# A helical minibinder against a DUF1476 protein

The binder covers a surface formed by two helical stretches of its target and an adjoining acidic loop, where exposed phenylalanines lie among charged side chains. The target is a DUF1476 domain-containing protein from Alphaproteobacteria, possibly represented here by a single domain. All structures and binding outcomes below come from computer prediction, not from experiment.

Target sequence: MDNFNKRGKAEEAKAALSAELQFKAEARRNKRVGLWFADTVLGLSGDEQEAFASKTIEADFEESGSDDVLRFLRQQAENAGKTFDEGAVVSQMDKEYRLAIEELSQN

Starting binder, 63 residues: PEELAEEEAEDGVAVRRWGKIVLMLIDIIENRRLSDGSRRRAIRKLRIALRIYARALRRLLAQ

Here is the predicted structure of the unmutated complex.
Amino acid sequence: MDNFNKRGKAEEAKAALSAELQFKAEARRNKRVGLWFADTVLGLSGDEQEAFASKTIEADFEESGSDDVLRFLRQQAENAGKTFDEGAVVSQMDKEYRLAIEELSQN
Amino acid sequence: PEELAEEEAEDGVAVRRWGKIVLMLIDIIENRRLSDGSRRRAIRKLRIALRIYARALRRLLAQ
């Protein structure tokens, strides 16, 4: 009984760390994608760039999945009269997510 | 050595960062029209963010 309890608790701890790691990685991805998009697509800097990154993080909280972030960014490009390159944005999101996982899992 | 690199030495920054995320989630849950499923997902995210925030706060207060 004790061995099964110890194994069960270890698996629960691993699952909790995975969820926390994933949440941190997604937030870091969204912040970095937001900073990148604000700078490269919208020409924002300073406080405006930081505010945009915060809104990009927030966009992911209302619904699950990267579609909400993509929808948000597409709307912002349209509002600014800029071209929205979905392929480039998806590529940037994948890159930032992989880096975030690597950094947070590092060591 | 990697433990030092994994957790930022700036615990005050972490507390502020994750505190803002907690507040975003509370605002969404209280002030947005959400489906039952979306609300449950937001509450789960809030629980995770609170855990992260509490850990950062404990590290700051232990200094």
């Amino acid at each position: 009984m004790d061995n099964f309890n110890k194994r069960g608790k270890a698996e629960e701890a691993k699952a909790a760390l995975s969820a926390e790691l994933q949440f941190k990685a997604e937030a870091r991805r969204n912040k970095r994608v937001g900073l990148w998009f604000a700078d490269t697509v919208l020409g924002l800097s300073g406080d405006e760039q930081e505010a945009f990154a915060s809104k990009t993080i927030e966009a992911d909280f209302e619904e699950s999945g990267s579609d909400d972030v993509l929808r948000f960014l597409r709307q912002q490009a349209e509002n600014a009269g800029k071209t929205f390159d979905e392929g480039a944005v998806v590529s940037q999101m994948d890159k930032e997510y992989r880096l975030a996982i690597e950094e947070l899992s590092q060591n | 050595p990697e433990e030092l690199a994994e957790e930022e030495a700036e615990d005050g920054v972490a507390v502020r960062r994750w505190g803002k995320i907690v507040l975003m989630l509370i605002d969404i849950i209280e002030n947005r029209r959400l489906s039952d499923g979306s609300r449950r997902r937001a509450i789960r995210k809030l629980r995770i963010a609170l855990r992260i925030y509490a850990r950062a706060l404990r590290r700051l207060l232990a200094q």

In the starting model, the binder's first helix lays Trp18, Ile21, Met24, Leu25 and Ile28 across a patch that includes target Phe23 and Phe61. Its second helix brings Lys45, Ile48, Ala49 and Ile52 to the same area, with Ser38 and Arg41 facing target Glu63 and Arg55 facing target Glu20.

Each mutant is built on, and compared with, the best design so far, called the template. Substitutions always refer to the binder, and target residues are identified as such.

## The N-terminal loop and the rim of the site

Following p.Glu10Arg, predicted binding to the target is essentially unaltered. Position 10 lies in the binder's N-terminal loop, and neither side chain makes lasting contact with the target, which probably explains why even a charge reversal passes unnoticed. The starting design remains the template.

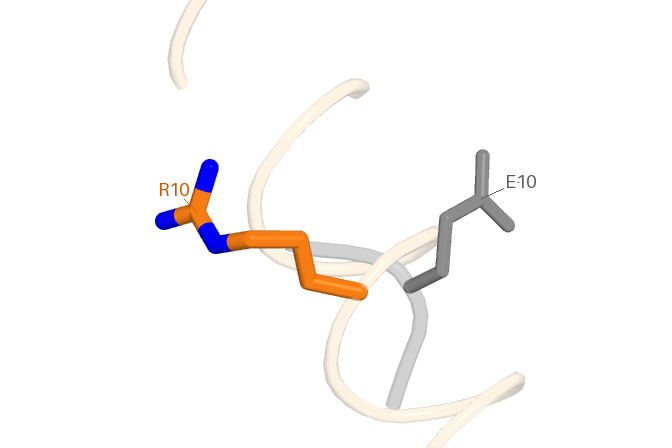
Close-up of p.Glu10Arg, with the old side chain in gray and the new one in orange; target residues, blue in these close-ups, are too distant to appear here. Each close-up shows one of several predicted models, with close polar atoms joined by dashes; the text goes by what most predictions agree on, which may be fewer bonds.

The pair p.Glu2Arg/p.Ser38Asp is predicted to be strongly unfavorable for binding. In the binder's N-terminal loop, Glu2 rests against target Asn107, a contact that arginine does not keep. In the second helix, Ser38 hydrogen-bonds to target Glu63, whereas aspartate puts a negative charge beside that carboxylate. Trading a hydrogen bond for repulsion is a plausible cause, although the two changes are not separated. Both are discarded.

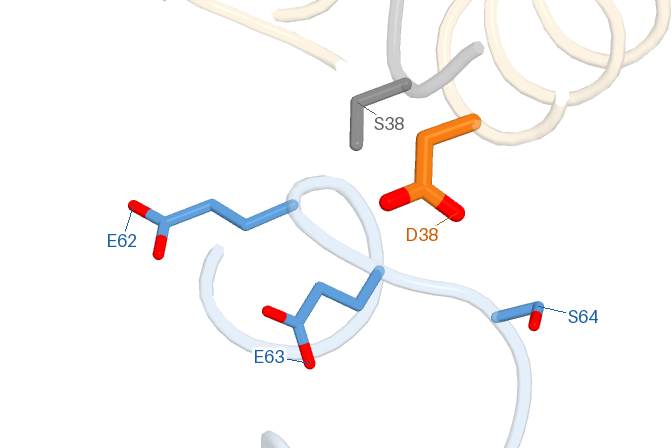
The p.Ser38Asp substitution beside target Glu62, Glu63 and Ser64.

Against the target, the p.Glu2Arg/p.Trp18Tyr/p.Met24Gln/p.Arg32Asn form is predicted to perform on a par with the template. Arg2 again loses target Asn107. On the first helix, Tyr18 keeps tryptophan's contact with target Phe23 but not with Lys24. Gln24 lies against target Glu58 and Phe61 as methionine does, and its amide adds hydrogen bonds to target Ser54, including its backbone. Asn32, in the loop between the helices, gives up arginine's salt bridges to target Glu58 and Glu62.

Gains and losses may cancel, and the template is unchanged. That Arg2 is tolerated here points toward Asp38 as the trouble in the previous mutant.

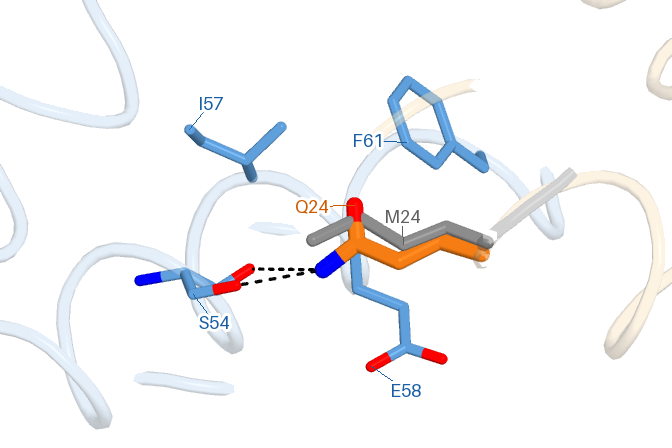
The p.Met24Gln substitution with target Ser54, Ile57, Glu58 and Phe61.

The modelled effect of p.Lys20Met on binding, judged against the template, is neutral. Although position 20 is on the first helix near target Ser54, neither lysine nor methionine settles against the target, so the more hydrophobic side chain apparently has nothing to gain. Lysine stays.

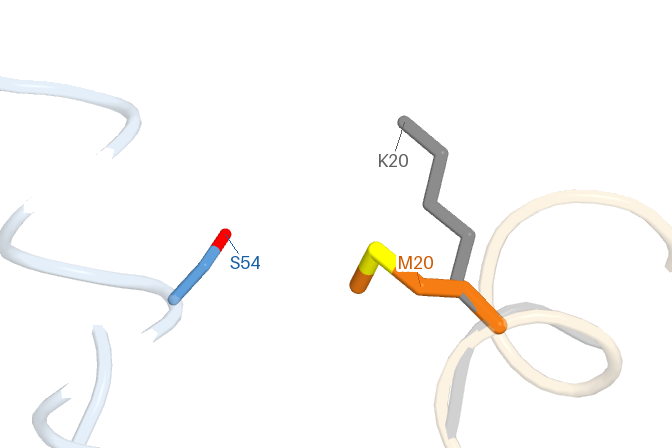
The p.Lys20Met substitution near target Ser54.

By prediction, p.Ser38Gln/p.Arg55His likely makes the binder far looser than the template. The changes fall toward opposite ends of the second helix, replacing the serine that hydrogen-bonds to target Glu63 and the arginine that pairs with target Glu20. Glutamine is bulkier than serine, while histidine is shorter than arginine and mostly uncharged, so both interactions may suffer. The mutant cannot be placed reliably on the target, leaving its contacts unknown, and it is dropped.

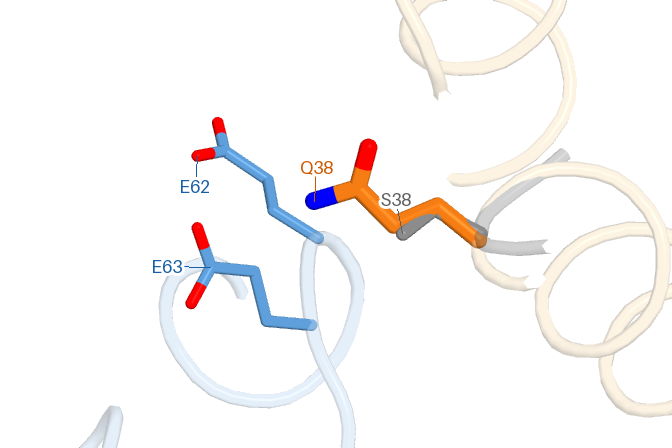
The p.Ser38Gln substitution with target Glu62 and Glu63.

## The first helix and the aromatic patch

Following p.Glu2Arg/p.Ala5Leu/p.Met24Phe/p.Leu34Ile, computed binding is sharply reduced. The loop substitutions remove only peripheral contacts, those of positions 2 and 5 with target Asn107 and a faint one between position 34 and target Glu62. Phe24 still meets target Glu58 and Phe61, but the binder shifts. Its Trp18 reaches target Ala27, while its Ile21 leaves target Phe23 and its Ile28 leaves target Glu62. A rigid ring may fit poorly where flexible methionine sits, though this mutant does not isolate that effect. None of the changes is kept.

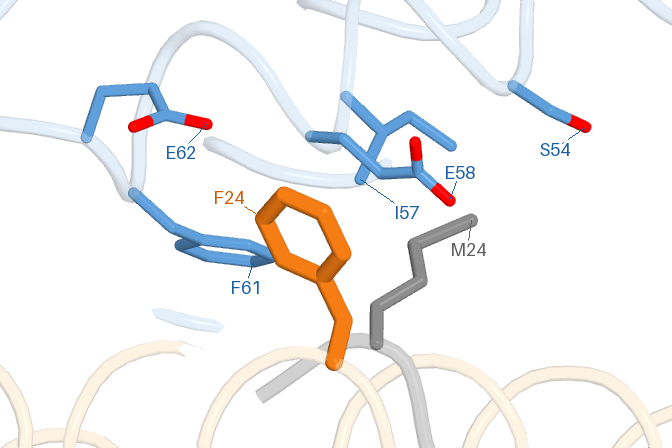
The p.Met24Phe substitution among target Ser54, Ile57, Glu58, Phe61 and Glu62.

The combination p.Leu25Lys/p.Ile28Leu is expected to be highly unfavorable for binding. In the template, both first-helix residues press on target Phe61, with Ile28 also against target Glu62. No dependable bound arrangement emerges for the mutant. Lysine would bring a charge into a hydrophobic contact, which seems the harsher change, but leucine's different branching could also disturb the fit. The template keeps Leu25 and Ile28.

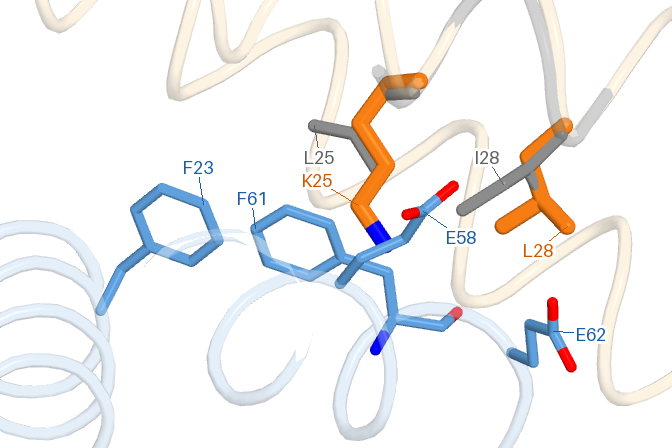
The p.Leu25Lys/p.Ile28Leu mutant overlaid on the template's pose, with target Phe23, Glu58, Phe61 and Glu62.

Against the target, the p.Ala5Leu/p.Trp18Tyr form performs better than the template in the prediction. Leu5 loses alanine's glancing contact with target Asn107, and Tyr18 covers target Phe23 and Lys24 just as tryptophan does, with a smaller ring system. The binder's Arg17 also comes close to the like-charged target Arg28. These contacts do not explain the gain, and neither substitution can be credited alone. This mutant becomes the template.

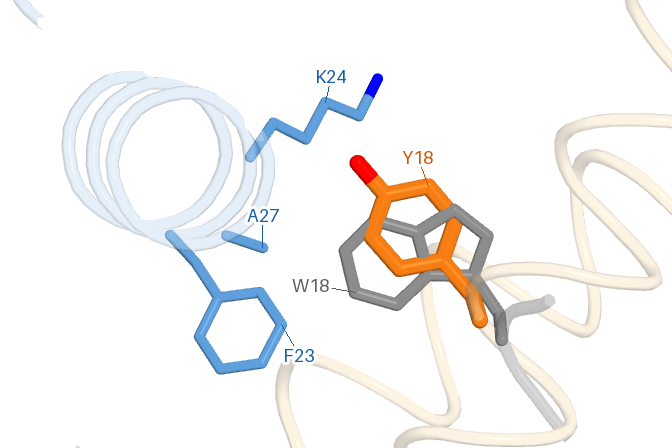
The p.Trp18Tyr substitution with target Phe23, Lys24 and Ala27.

## The helix flanks and their charged neighbors

The predicted effect of p.Arg55Gly on binding is a reduction relative to the new template. Glycine removes the second helix's salt bridge to target Glu20, and elsewhere the binder's Met24 loses touch with target Ser54. Glycine is also a poor helix former, so the cost may come from a less stable helix as well as from the missing charge pair. Arg55 is retained.

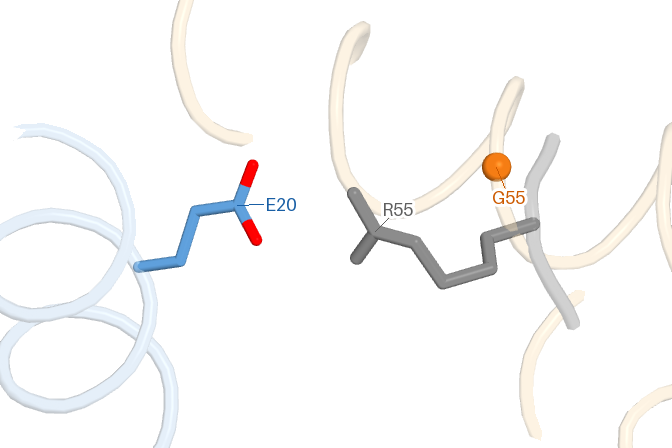
The p.Arg55Gly substitution opposite target Glu20.

In the model, p.Arg17Gln likely makes the binder tighter than the template. Arg17, on the first helix, holds a positive charge near target Arg28, while neutral glutamine makes no persistent contact at all. The benefit therefore appears to come from relieving repulsion. Gln17 is carried forward.

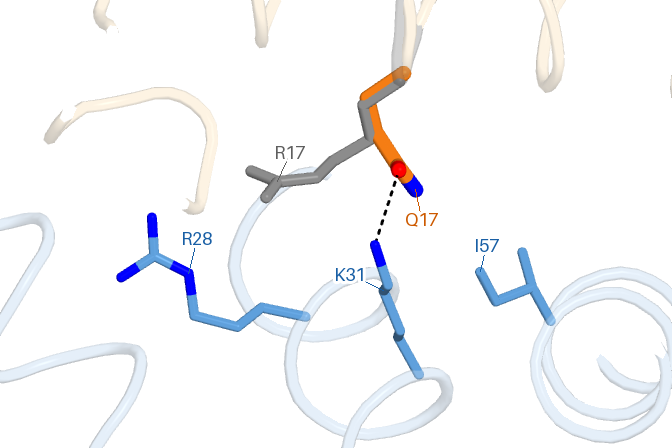
The p.Arg17Gln substitution near target Arg28, Lys31 and Ile57.

Following p.Ile28Val/p.Ile48Phe, predicted binding is reduced. The shorter Val28 leaves target Phe61 and Glu62 and touches target Glu63 instead. On the second helix, Phe48 meets the same target residues as isoleucine, namely Ala19, Glu20 and Phe23, but with more bulk.

The binder moves, so that its Ile21 and Ala49 both lose target Phe23 and its Met24 loses target Ser54. Its Gln17 gains hydrogen bonds to target Ser54 and Glu58, but these do not seem to repay the lost packing on the two target rings. Both isoleucines stay.

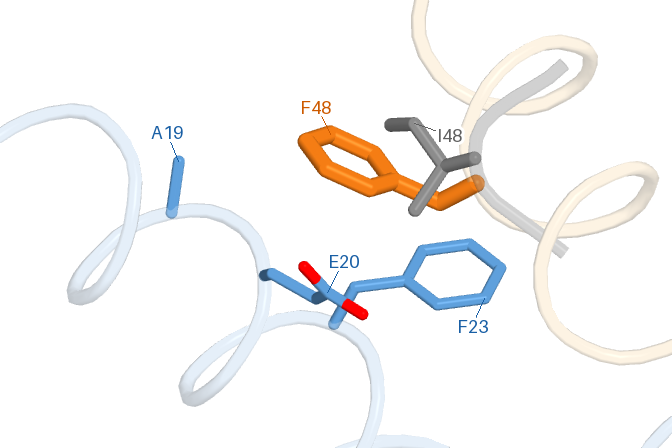
The p.Ile48Phe substitution with target Ala19, Glu20 and Phe23.

The substitution p.Gln17Phe is computed to be favorable for binding. Where the template's glutamine has no regular partner, phenylalanine lies against target Ala27, Lys31 and Ile57. Those side chains offer nonpolar surface, including the hydrocarbon stem of the lysine, and the ring probably buries it without restoring the repulsive charge. Phe17 joins the template.

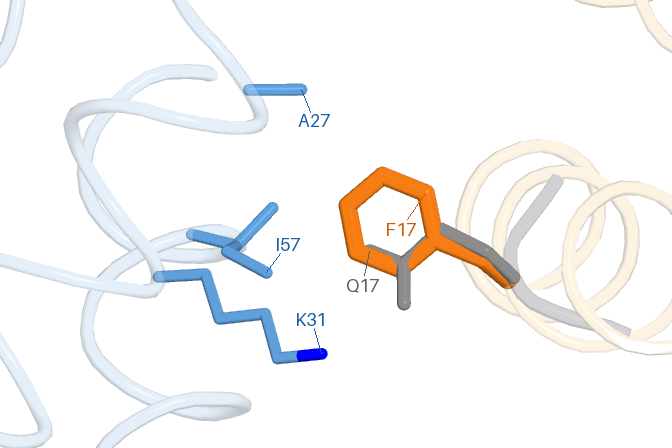
The p.Gln17Phe substitution with target Ala27, Lys31 and Ile57.

## The two helices around target Phe23 and Ile57

Against the target, the p.Lys45Glu/p.Ala49Gln form is predicted to perform far worse than the template. On the second helix, Lys45 stretches along target Phe23 and Phe61, and Ala49 sits against target Phe23. Glutamate would shorten the first side chain and put a negative charge near an acidic part of the target, while glutamine would crowd a polar group against the ring. Either could be responsible, and the mutant's position on the target is too uncertain to tell. It is set aside.

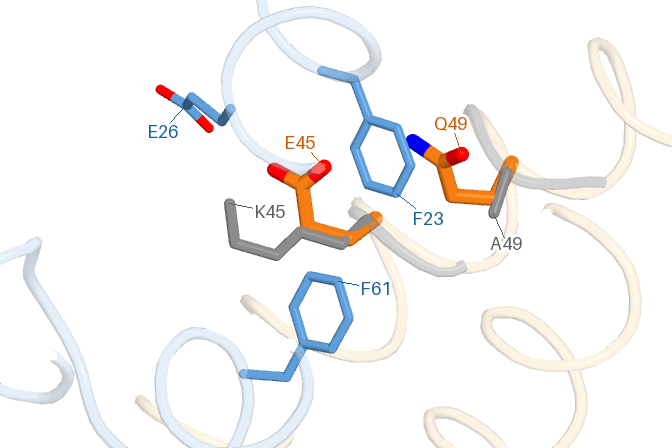
The p.Lys45Glu/p.Ala49Gln mutant overlaid on the template's pose, with target Phe23, Glu26 and Phe61.

The computed effect of p.Tyr18His/p.Arg41Ala/p.Ile48Gln/p.Arg55Phe on binding is a large reduction. His18 keeps target Lys24 but loses Phe23, and Ala41 no longer reaches target Ser64. Gln48 offers target Phe23 a polar side chain and lets go of Glu20, while Phe55 forfeits the salt bridge to that same glutamate. The binder's Ile21 and Ile28 also slip off target Ile57 and Phe61, respectively. With contacts thinning across both helices, no single change can be blamed, and the template stands.

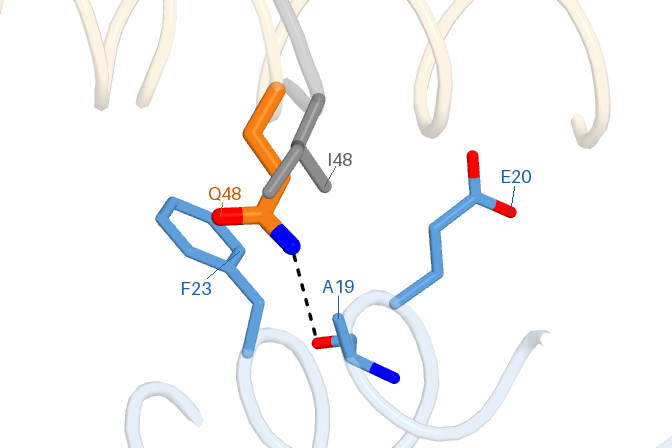
The p.Ile48Gln substitution with target Ala19, Glu20 and Phe23.

According to the prediction, p.Phe17Ile likely makes the binder looser than the template. Isoleucine holds none of phenylalanine's contacts with target Ala27, Lys31 and Ile57. Hydrophobicity alone thus seems insufficient here, presumably because a short, branched side chain cannot span the gap. Phe17 remains.

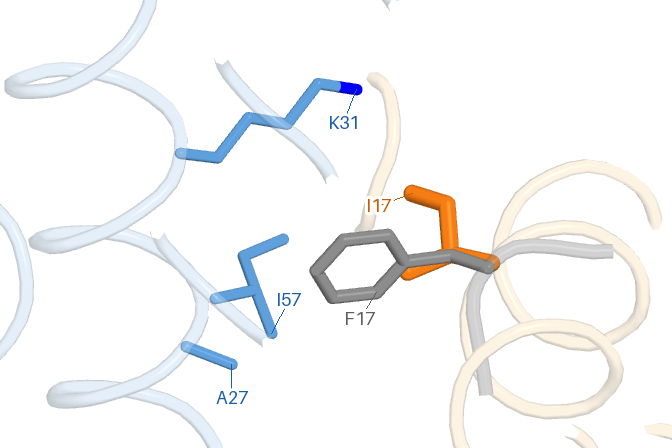
The p.Phe17Ile substitution with target Ala27, Lys31 and Ile57.

Following p.Phe17Tyr/p.Met24Gln/p.Ala49Val/p.Arg55Val, predicted binding is enhanced. Tyr17 stays on target Ile57 but leaves Ala27 and Lys31. Gln24 gives up methionine's contact with target Phe61, keeps target Glu58 and hydrogen-bonds to target Ser54, including its backbone. Val49 presents a slightly larger nonpolar group to target Phe23, and Val55 drops the salt bridge to target Glu20.

Elsewhere, the binder's Tyr18 comes off target Phe23, while its Glu6 pairs with target Lys31 and its Glu7 with target Arg28 and Lys31. The new polar interactions plausibly outweigh the losses, but the credit belongs to the set as a whole, which is adopted.

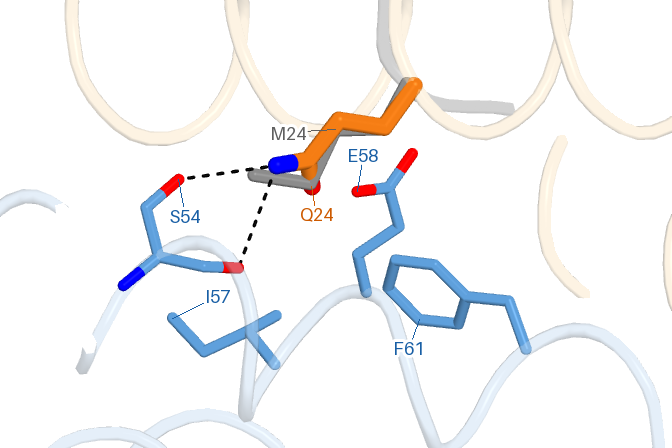
The p.Met24Gln substitution with target Ser54, Ile57, Glu58 and Phe61.

## The whole interface

That mutant is the best design overall, with a confidently modelled interface and far better predicted binding than the start. Relative to the starting sequence it is p.Ala5Leu/p.Arg17Tyr/p.Trp18Tyr/p.Met24Gln/p.Ala49Val/p.Arg55Val.

Final binder: PEELLEEEAEDGVAVRYYGKIVLQLIDIIENRRLSDGSRRRAIRKLRIVLRIYAVALRRLLAQ

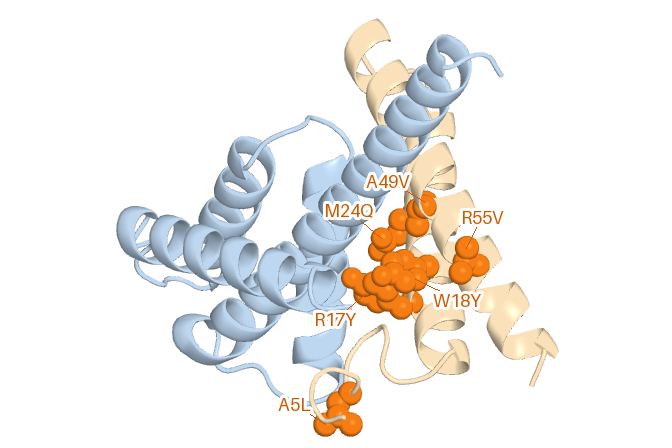
The final complex, with the target in pale blue, the binder in pale orange and the side chains that differ from the start as orange spheres.

The predictions favor a binder that keeps target Phe23 and Phe61 covered. Ile21, Leu25, Ile28, Ile48 and a small nonpolar residue at position 49 do this job, together with Lys45, which also hydrogen-bonds to the backbone of target Asp60. Every mutant that brings a new polar or charged side chain to position 25, 45, 48 or 49 fares much worse, although each carries other changes too.

The clearest preference is at binder position 17, where an aromatic ring reaching target Ile57 is favored, isoleucine falls short, and arginine near target Arg28 is best avoided. Tyrosine suits position 18, against target Lys24. Position 24 accepts methionine or a glutamine that hydrogen-bonds to target Ser54, whereas phenylalanine there is suspect.

Around the rim, the models favor complementary charge. The binder's Glu6, Glu7 and Glu8 meet the basic strip of target Lys24, Arg28, Lys31 and Arg32. Target Glu20 pairs with binder Arg51 in the final design, which may be why Arg55 can give way to valine even though glycine there is costly. Serine at binder position 38 is the safer choice, and an acidic residue beside target Glu63 is one to avoid.